Changing an antibody Fv against a helix-turn-helix domain protein

A tyrosine, with a ring that can pack and a hydroxyl that can hydrogen-bond, stands out on one helix of the target, a helix-turn-helix domain protein (modular protein) from Eubacteriales. The sequence used may be just one of its domains. All structures and binding effects described here were computed, and none was measured in a laboratory.

Target: MIEKIDFSKIENSHIKPLDFEVIKKAAKGDSESIRLVIDHYNPYLKELATKMLFDEFGQQYRYMDETVRCQLENKLIKSVLKFKIQI

Starting Fv: VH: EVQLLESGGGLVQPGGSLRLSCAASGFTYGPPYMAWVRQAPGKGLEWVSRIGPDGDPTHYADSVKGRFTISRDNSKNTLYLQMNSLRAEDTAVYYCAGLYLYLGFFSGTLYVRGFEHWGQGTLVTVSS VL: DIQMTQSPSSLSASVGDRVTITCRASQSISNYLAWYQQKPGKAPKLLIYKASNLETGVPSRFSGSGSGTEFSLTISGLQPDDFATYYCQQNDSSPFTFGQGTKVEIK

Co-folded model of the target and the binder:
């Protein structure tokens, strides 16, 4: 049986701030800064893309779905490019 | 460990001026947004002013607009509040405080958690 | 500006009690609400962010709830260290305004 991960709890508990200059440059499309944002979140994206599966003998293993991770990465890039920094 | 230390408080006459400083150290994620928050004796917290990480934008409470100027010097990791035309109602402990931006990945928004770092405060007394 | 109204202004409670403080916003702030604890002579300390998330190192007896315009802070099993003044603050839009405070006293 596959357990579902509660994305709202993971987002709230594991997010750390990024350097403001990195966020500002990434929002303007700077490719190096976008990579830094992606790298900052990659462990989090991998966890979101990981499922707990069971074999026919009931042994539990972790499976990281790279297609899902790439889809999440693309969503992150889209979100970064829409940032408006106005606090 | 982040540390904020205010200085420059004291006794000043109505109409006078005073400059507060806040020395900062230990920031891990680059310079944060910085703010001044004050508390009159026996009263609650009142936001005074805020400044962005690179010195812009600046924002002021209506009660101090035109009289107070917030600034920062990131080469010295120092926040300032220039207070002019002081009034008795400006009497308070003045705190410097910092906050960071967070990315809400699934919400697609930038947000703040609140003021995560505070100094010990410096007392400003405006009295004849 | 968004006005934040806390109730009660003060309360008296005993060690072990469950206390609840409420905070009302003059317009919707979604869940962008913080709670602070302040002890006499000390700076405020962030307890809860985004209405219900505990800051690192905050005891689990603290909990927050609410969204929109109505929020609450609950302390389950009050301890001597919890006698302080509590403030809510909205951080949905500038200026990030505070409630007037709630003093929790030993009685």
């Amino acid at each position: 049986m596959i357990e579902k991960i509660d994305f709202s709890k993971i987002e709230n508990s594991h997010i750390k701030p990024l350097d403001f200059e990195v966020i500002k440059k990434a929002a303007k499309g700077d490719s190096e800064s976008i990579r830094l944002v992606i790298d900052h979140y990659n462990p989090y994206l991998k966890e979101l893309a990981t499922k707990m599966l069971f074999d026919e003998f009931g042994q539990q293993y972790r499976y990281m779905d790279e297609t899902v991770r790439c889809q999440l990465e693309n969503k992150l890039i889209k979100s970064v490019l829409k940032f408006k920094i106005q606090i | 460990e982040v540390q904020l230390l205010e200085s420059g408080g004291g006794l000043v006459q109505p109409g006078g001026s005073l400059r507060l400083s806040c020395a900062a150290s230990g920031f891990t994620y680059g310079p944060p947004y910085m703010a001044w928050v004050r508390q009159a004796p026996g009263k609650g917290l009142e936001w005074v002013s805020r400044i962005g990480p690179d010195g812009d934008p600046t924002h002021y409470a209506d009660s101090v607009k035109g009289r107070f100027t917030i600034s920062r010097d990131n080469s010295k990791n120092t926040l300032y509040l220039q207070m002019n035309s002081l009034r008795a109602e400006d009497t308070a402990v003045y705190y410097c405080a910092g906050l960071y931006l967070y990315l809400g990945f699934f919400s697609g928004t930038l947000y703040v958690r609140g003021f995560e770092h505070w100094g010990q405060g410096t007392l400003v007394t405006v009295s004849s | 500006d968004i006005q934040m109204t806390q109730s009660p202004s003060s309360l008296s409670a005993s060690v072990g009690d469950r206390v609840t403080i409420t905070c009302r916003a003059s317009q919707s702030i979604s869940n962008y609400l913080a709670w602070y604890q302040q002890k006499p002579g000390k700076a405020p300390k962030l307890l809860i962010y985004k209405a219900s998330n505990l800051e690192t190192g905050v005891p689990s007896r603290f909990s927050g709830s609410g969204s929109g315009t109505e929020f609450s802070l609950t302390i389950s099993g009050l301890q001597p260290d919890d006698f302080a003044t509590y403030y809510c603050q909205q951080n949905d839009s500038s200026p990030f305004t505070f409630g007037q405070g709630t003093k929790v006293e030993i009685k």

The prefixes H: and L: mark the binder's heavy and light chains, each numbered sequentially, and residues without a prefix belong to the target. Each step changed the current lead, the best design up to that point. The starting Fv, the first lead, had no reliably modelled position on the target.

Step 1 evaluated H:Y29G, H:L101M, H:F105W and H:F106W. This binder was predicted to bind more weakly than the current lead. It removed a ring from CDR-H1 and enlarged two in CDR-H3, but neither design docked reliably, so contacts could not explain the drop.

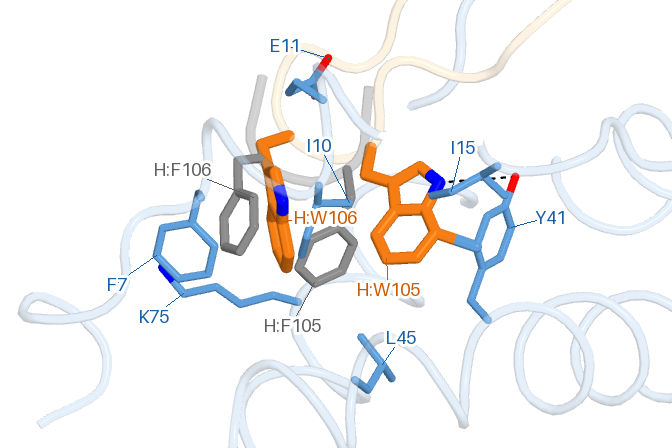
H:F105W and H:F106W near target F7, Y41 and K75, with old side chains gray, new ones orange and target residues blue. In every panel, a dashed line is a polar contact in that particular model; the text counts only contacts that most of the models share.

With H:L101D, H:L103I and H:F105Q in step 2, the binder was expected to hold the target less avidly. Two hydrophobic CDR-H3 side chains became polar, which may have removed useful packing surface, though the pose remained uncertain.

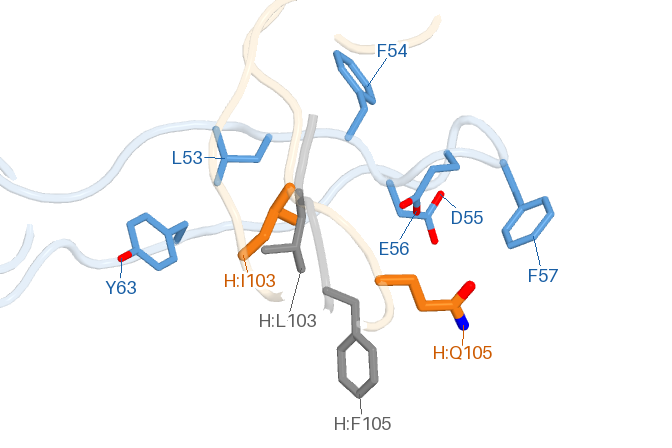
H:L103I and H:F105Q near target F54, F57 and Y63, with the old binder laid onto the new pose.

The H:Y102L, H:F105D variant of step 3 was a worse predicted binder than the current lead. CDR-H3 lost two aromatic rings and gained a charge, which is costly to bury, but there was no dependable pose to check this against.

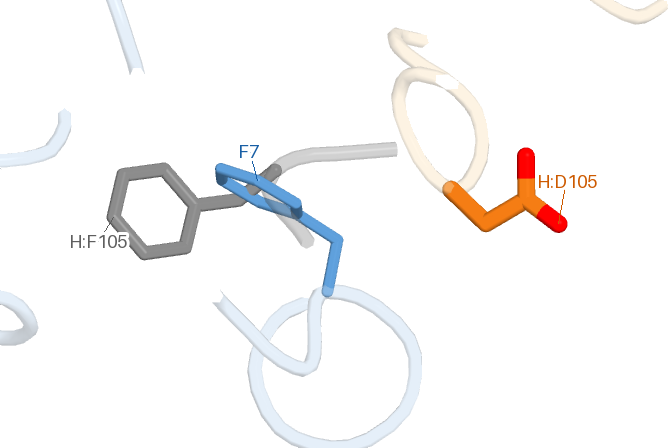
H:F105D near target F7, with the old binder overlaid on the new pose.

Step 4 tested H:L99G and H:G114S, and predicted binding was about as strong as the current lead's. Moving a flexible glycine from one end of CDR-H3 to the other did not settle the pose, and the lead stayed.

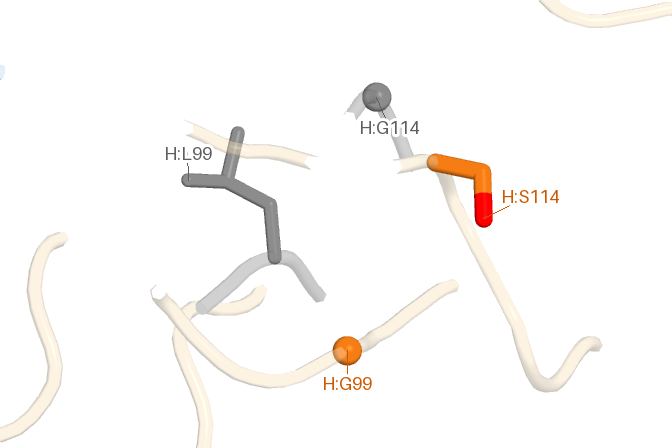
H:L99G and H:G114S, with no target residue close enough to be drawn.

With H:Y29Q, L:Y49F and L:N53S in step 5, the binder was expected to bind much as before. These changes, in CDR-H1, the light framework and CDR-L2, also left the docking unresolved and were not kept.

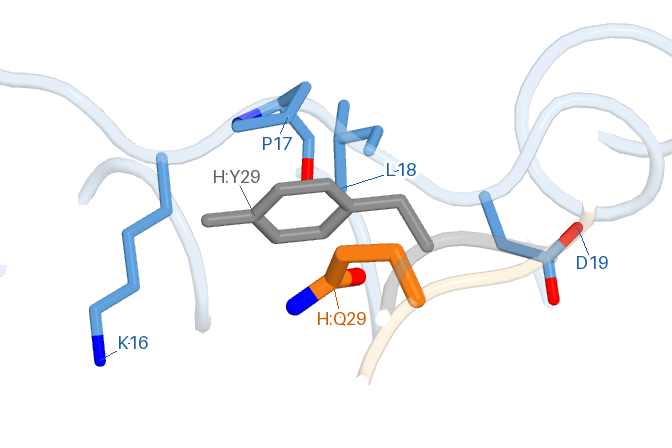
H:Y29Q beside target K16, P17, L18 and D19.

The H:L103I, H:F106P variant of step 6 was a better predicted binder and became the current lead. A credible pose appeared. In CDR-H3, H:I103 packed against Y41 and F83 and hydrogen-bonded to Y41 through its backbone, while H:P106 lay against F7 and K75. Proline restricts the backbone and may have steadied the loop, although the two changes were made together.

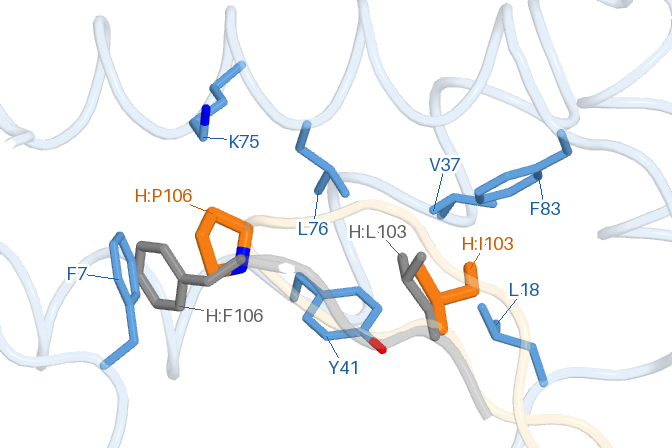
H:L103I and H:F106P among target F7, Y41, K75 and F83.

Step 7 tried H:Y33I, H:F105Y and H:L110A. Predicted binding was weaker, and the pose became uncertain again. In the lead, H:Y33 of CDR-H1 rested on F20 and I87, H:L110 on I23, F83 and I85, and H:F105 in a pocket of F7, L45, L48, L72 and L76. Shrinking two hydrophobic contacts could have hurt, as could bringing a hydroxyl into that oily pocket.

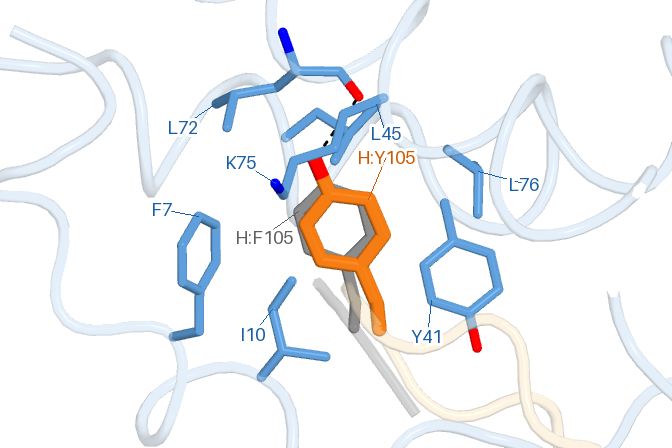
H:F105Y among target F7, Y41, L45, L72 and L76.

With H:Y33K, H:D54E and H:G108T in step 8, the binder was expected to bind less avidly, and it had no reliable pose. Lysine put a charge where a ring had met F20 and I87. H:D54 in CDR-H2 had formed a salt bridge with K24 close to the like-charged E21, a balance that a longer acid might upset. H:G108 had only grazed S79 and F83.

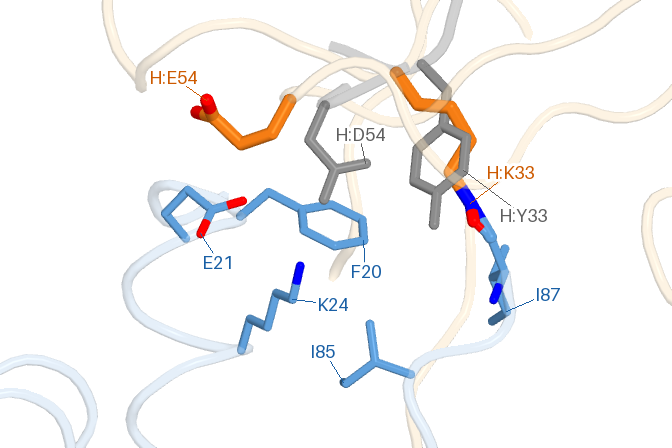
H:D54E and H:Y33K near target F20, E21, K24 and I87.

In step 9, the H:G52S, H:L99M, H:G108M variant was predicted to be the better binder and took over as the current lead. H:M108 packed on K75 and L76, plausibly because a long, flexible, nonpolar side chain could reach a helix surface that glycine could not. Position H:52 had no steady contact before or after, and H:M99 just brushed I87. Elsewhere, H:D54 gained packing on F20 and H:F105 on I15.

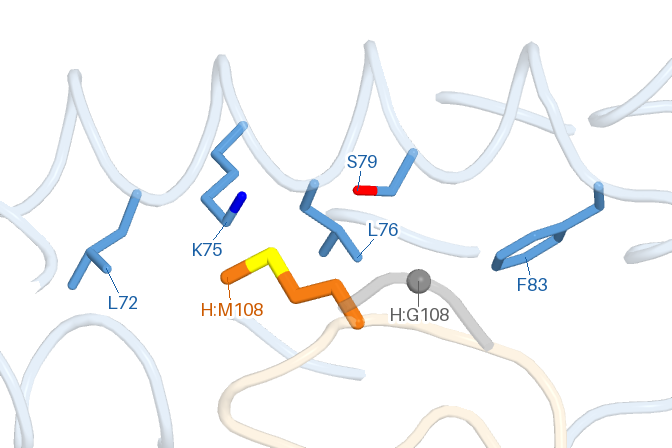
H:G108M beside target L72, K75, L76, S79 and F83.

Step 10 evaluated two reversions, H:I103L and H:M108G, and predicted binding weakened. H:L103 packed on Y41 and F83 and made a backbone hydrogen bond to Y41, but lacked the isoleucine's contact with L76. Glycine gave up K75 and L76. H:F105 shifted from I15 and Y41 toward L72 and K75, and H:L101 traded packing on F20 for a backbone bond with L18. Both reverted positions had let go of L76, suggesting that covering it mattered.

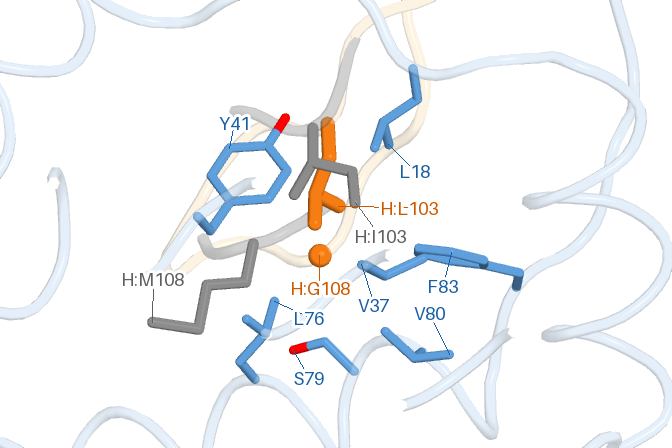
H:I103L and H:M108G near target Y41, L76, S79 and F83.

With H:Y29R and H:L110M in step 11, the binder was expected to bind far less avidly, and the pose could no longer be trusted. H:Y29 had packed on K16 and P17, so arginine may have both sacrificed a flat packing surface and brought positive charge near a lysine. Methionine might also have fitted I23 and F83 less well than leucine had.

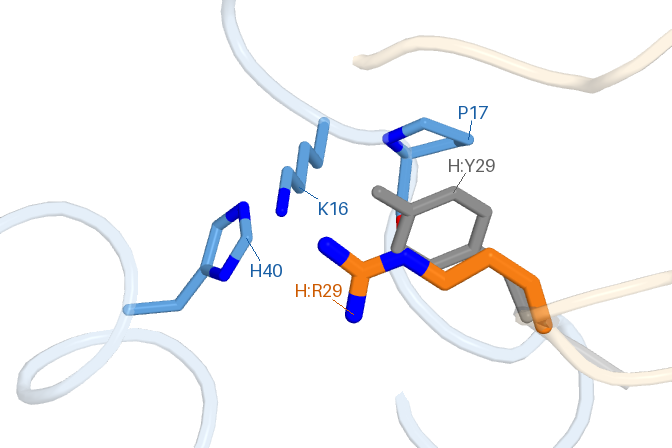
H:Y29R near target K16, P17 and H40.

The step 12 variant, with H:P57T, H:T109D, H:V112I and L:D92Y, was a better predicted binder and became the current lead. Direct contacts explained little: H:I112 packed on I87 as valine had, position H:109 still only skimmed F83, and H:57 and L:92 still had no steady partner. The benefit may have been indirect. New hydrogen bonds joined the H:F105 backbone to N12, the H:P106 backbone to K75, and L:T56 to the S13 backbone, while H:R50 lost its bond to the I87 backbone.

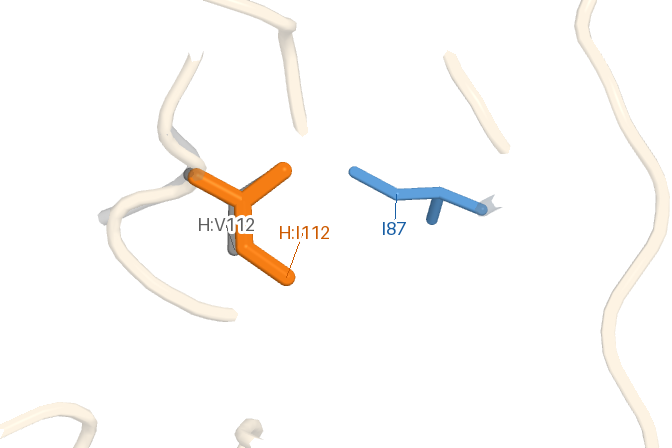
H:V112I beside target I87.

Step 13 tested H:T28G, H:F105G and H:M108A. This binder was predicted to bind much more weakly than the current lead. The H:F105 ring had nestled among F7, I15, Y41, Y44, L45 and L48, whereas glycine made only a backbone bond with F7. Alanine left K75 and L76 for F7, and H:28 had no steady contact either way. H:P106 also lost F7, and L:T56 its bond to S13. New bonds to S79 from the backbones of H:S107 and H:A108 apparently could not replace so much hydrophobic packing.

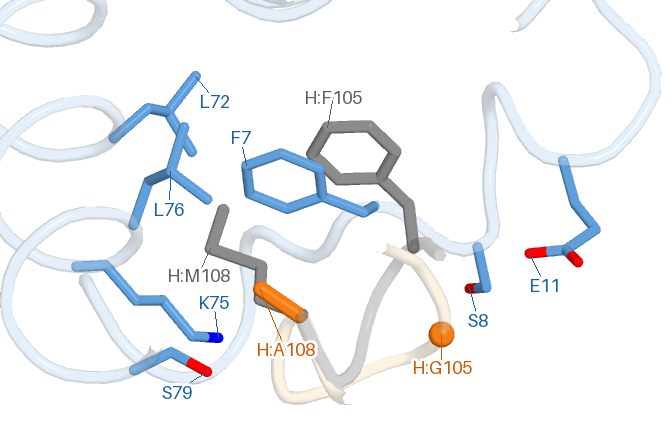
H:F105G and H:M108A near target F7, K75, L76 and S79.

With H:G104S, H:F105V and H:D109Y in step 14, the binder was expected to bind less avidly. Valine reached only Y41 and L48 and lacked the backbone bond to N12, suggesting that a small hydrophobic side chain underfilled the pocket. H:S104 lost glycine's faint touch on N12, and H:Y109 engaged F83 no more than aspartate had. H:P106 picked up L48, and H:M108 added L72 and S79, seemingly without making up the difference.

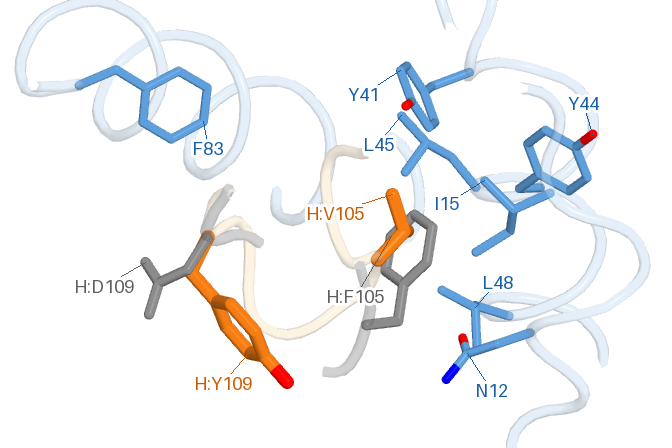
H:G104S, H:F105V and H:D109Y were made together, and this view shows the latter two near target Y41, L45, L48 and F83.

The H:Y29P, H:G30D, H:L101V variant of step 15 was a far worse predicted binder. Proline exchanged the tyrosine's contact with K16 for L18 and D19, while keeping P17. H:D30, like the glycine before it, was at the fringe of D19, but now carried a matching charge. H:L101 had lightly touched P17, L18, F20, I23, I85 and I87, whereas valine packed on I87 alone. Repulsion, a constrained CDR-H1 and shorter reach could each have contributed.

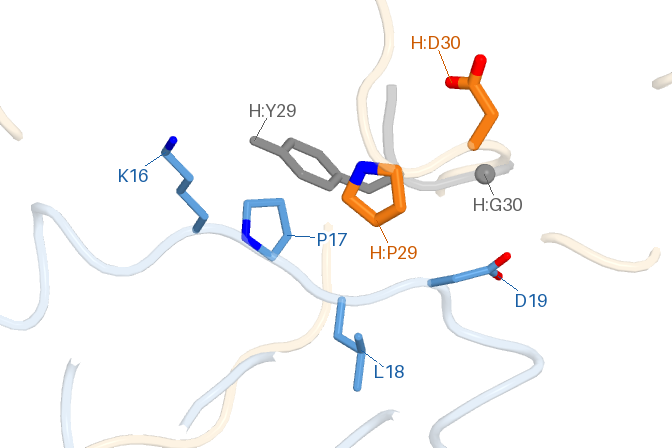
H:Y29P and H:G30D beside target K16, P17, L18 and D19.

Step 16 evaluated H:D54M and H:Y102Q, and predicted binding was much weaker. Methionine gave up the K24 salt bridge and the packing on F20, merely brushing E21. H:Y102 had lain on I15, K16 and P17, but glutamine only grazed N12, I15, P17 and Y41. H:F105 also lost Y41, and H:R113 lost its bonds to the N12 and I15 backbones. Extra packing by H:I103 on L76 and H:L110 on I85 apparently did not compensate.

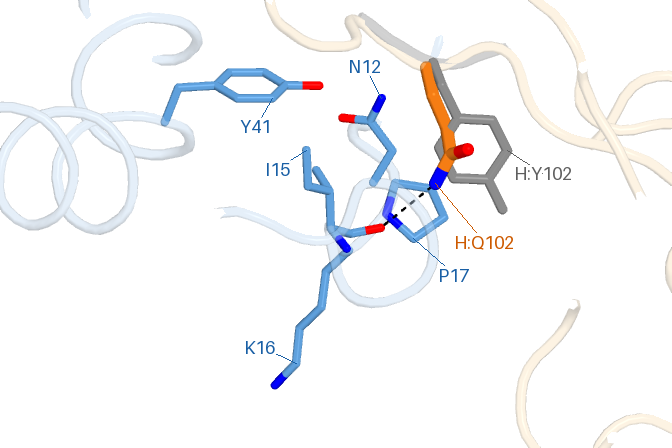
H:Y102Q near target N12, I15, K16, P17 and Y41.

The best design overall came from step 12. It carried H:G52S, H:P57T, H:L99M, H:L103I, H:F106P, H:G108M, H:T109D, H:V112I and L:D92Y, and was predicted to bind far better than the starting Fv, with moderate confidence in the modelled interface.

Final Fv: VH: EVQLLESGGGLVQPGGSLRLSCAASGFTYGPPYMAWVRQAPGKGLEWVSRISPDGDTTHYADSVKGRFTISRDNSKNTLYLQMNSLRAEDTAVYYCAGMYLYIGFPSMDLYIRGFEHWGQGTLVTVSS VL: DIQMTQSPSSLSASVGDRVTITCRASQSISNYLAWYQQKPGKAPKLLIYKASNLETGVPSRFSGSGSGTEFSLTISGLQPDDFATYYCQQNYSSPFTFGQGTKVEIK

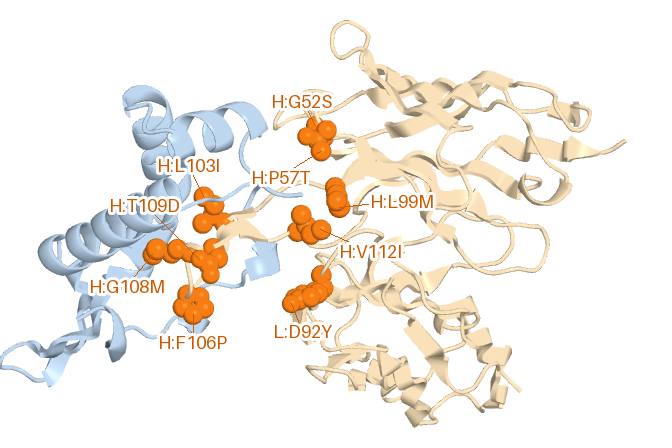
The whole final complex, with the target pale blue, the binder pale orange and side chains that differ from the start as orange spheres.

Because changes always came in groups, the preferences at single positions are inferences. The predictions favor a hydrophobic CDR-H3 built around phenylalanine at H:105, filling the pocket of F7, I15, Y41, Y44, L45 and L48. Around it they favor isoleucine at H:103 against Y41 and F83, proline at H:106 against F7, a long nonpolar side chain at H:108 over K75 and L76, and aliphatic residues at H:110 and H:112 for F83 and I87.

At the edges, they favor tyrosines at H:29 and H:102 on the loop around K16 and P17, tyrosine at H:33 on F20 and I87, and a short acid at H:54 facing K24. Hydrogen bonds from H:R113, L:Y49 and L:T56 to the target backbone at N12, S13 or I15 complete the modelled interface. The predictions argue against shrinking the H:105 ring or making it polar, replacing those tyrosines with charged or smaller residues, and placing an acid beside D19.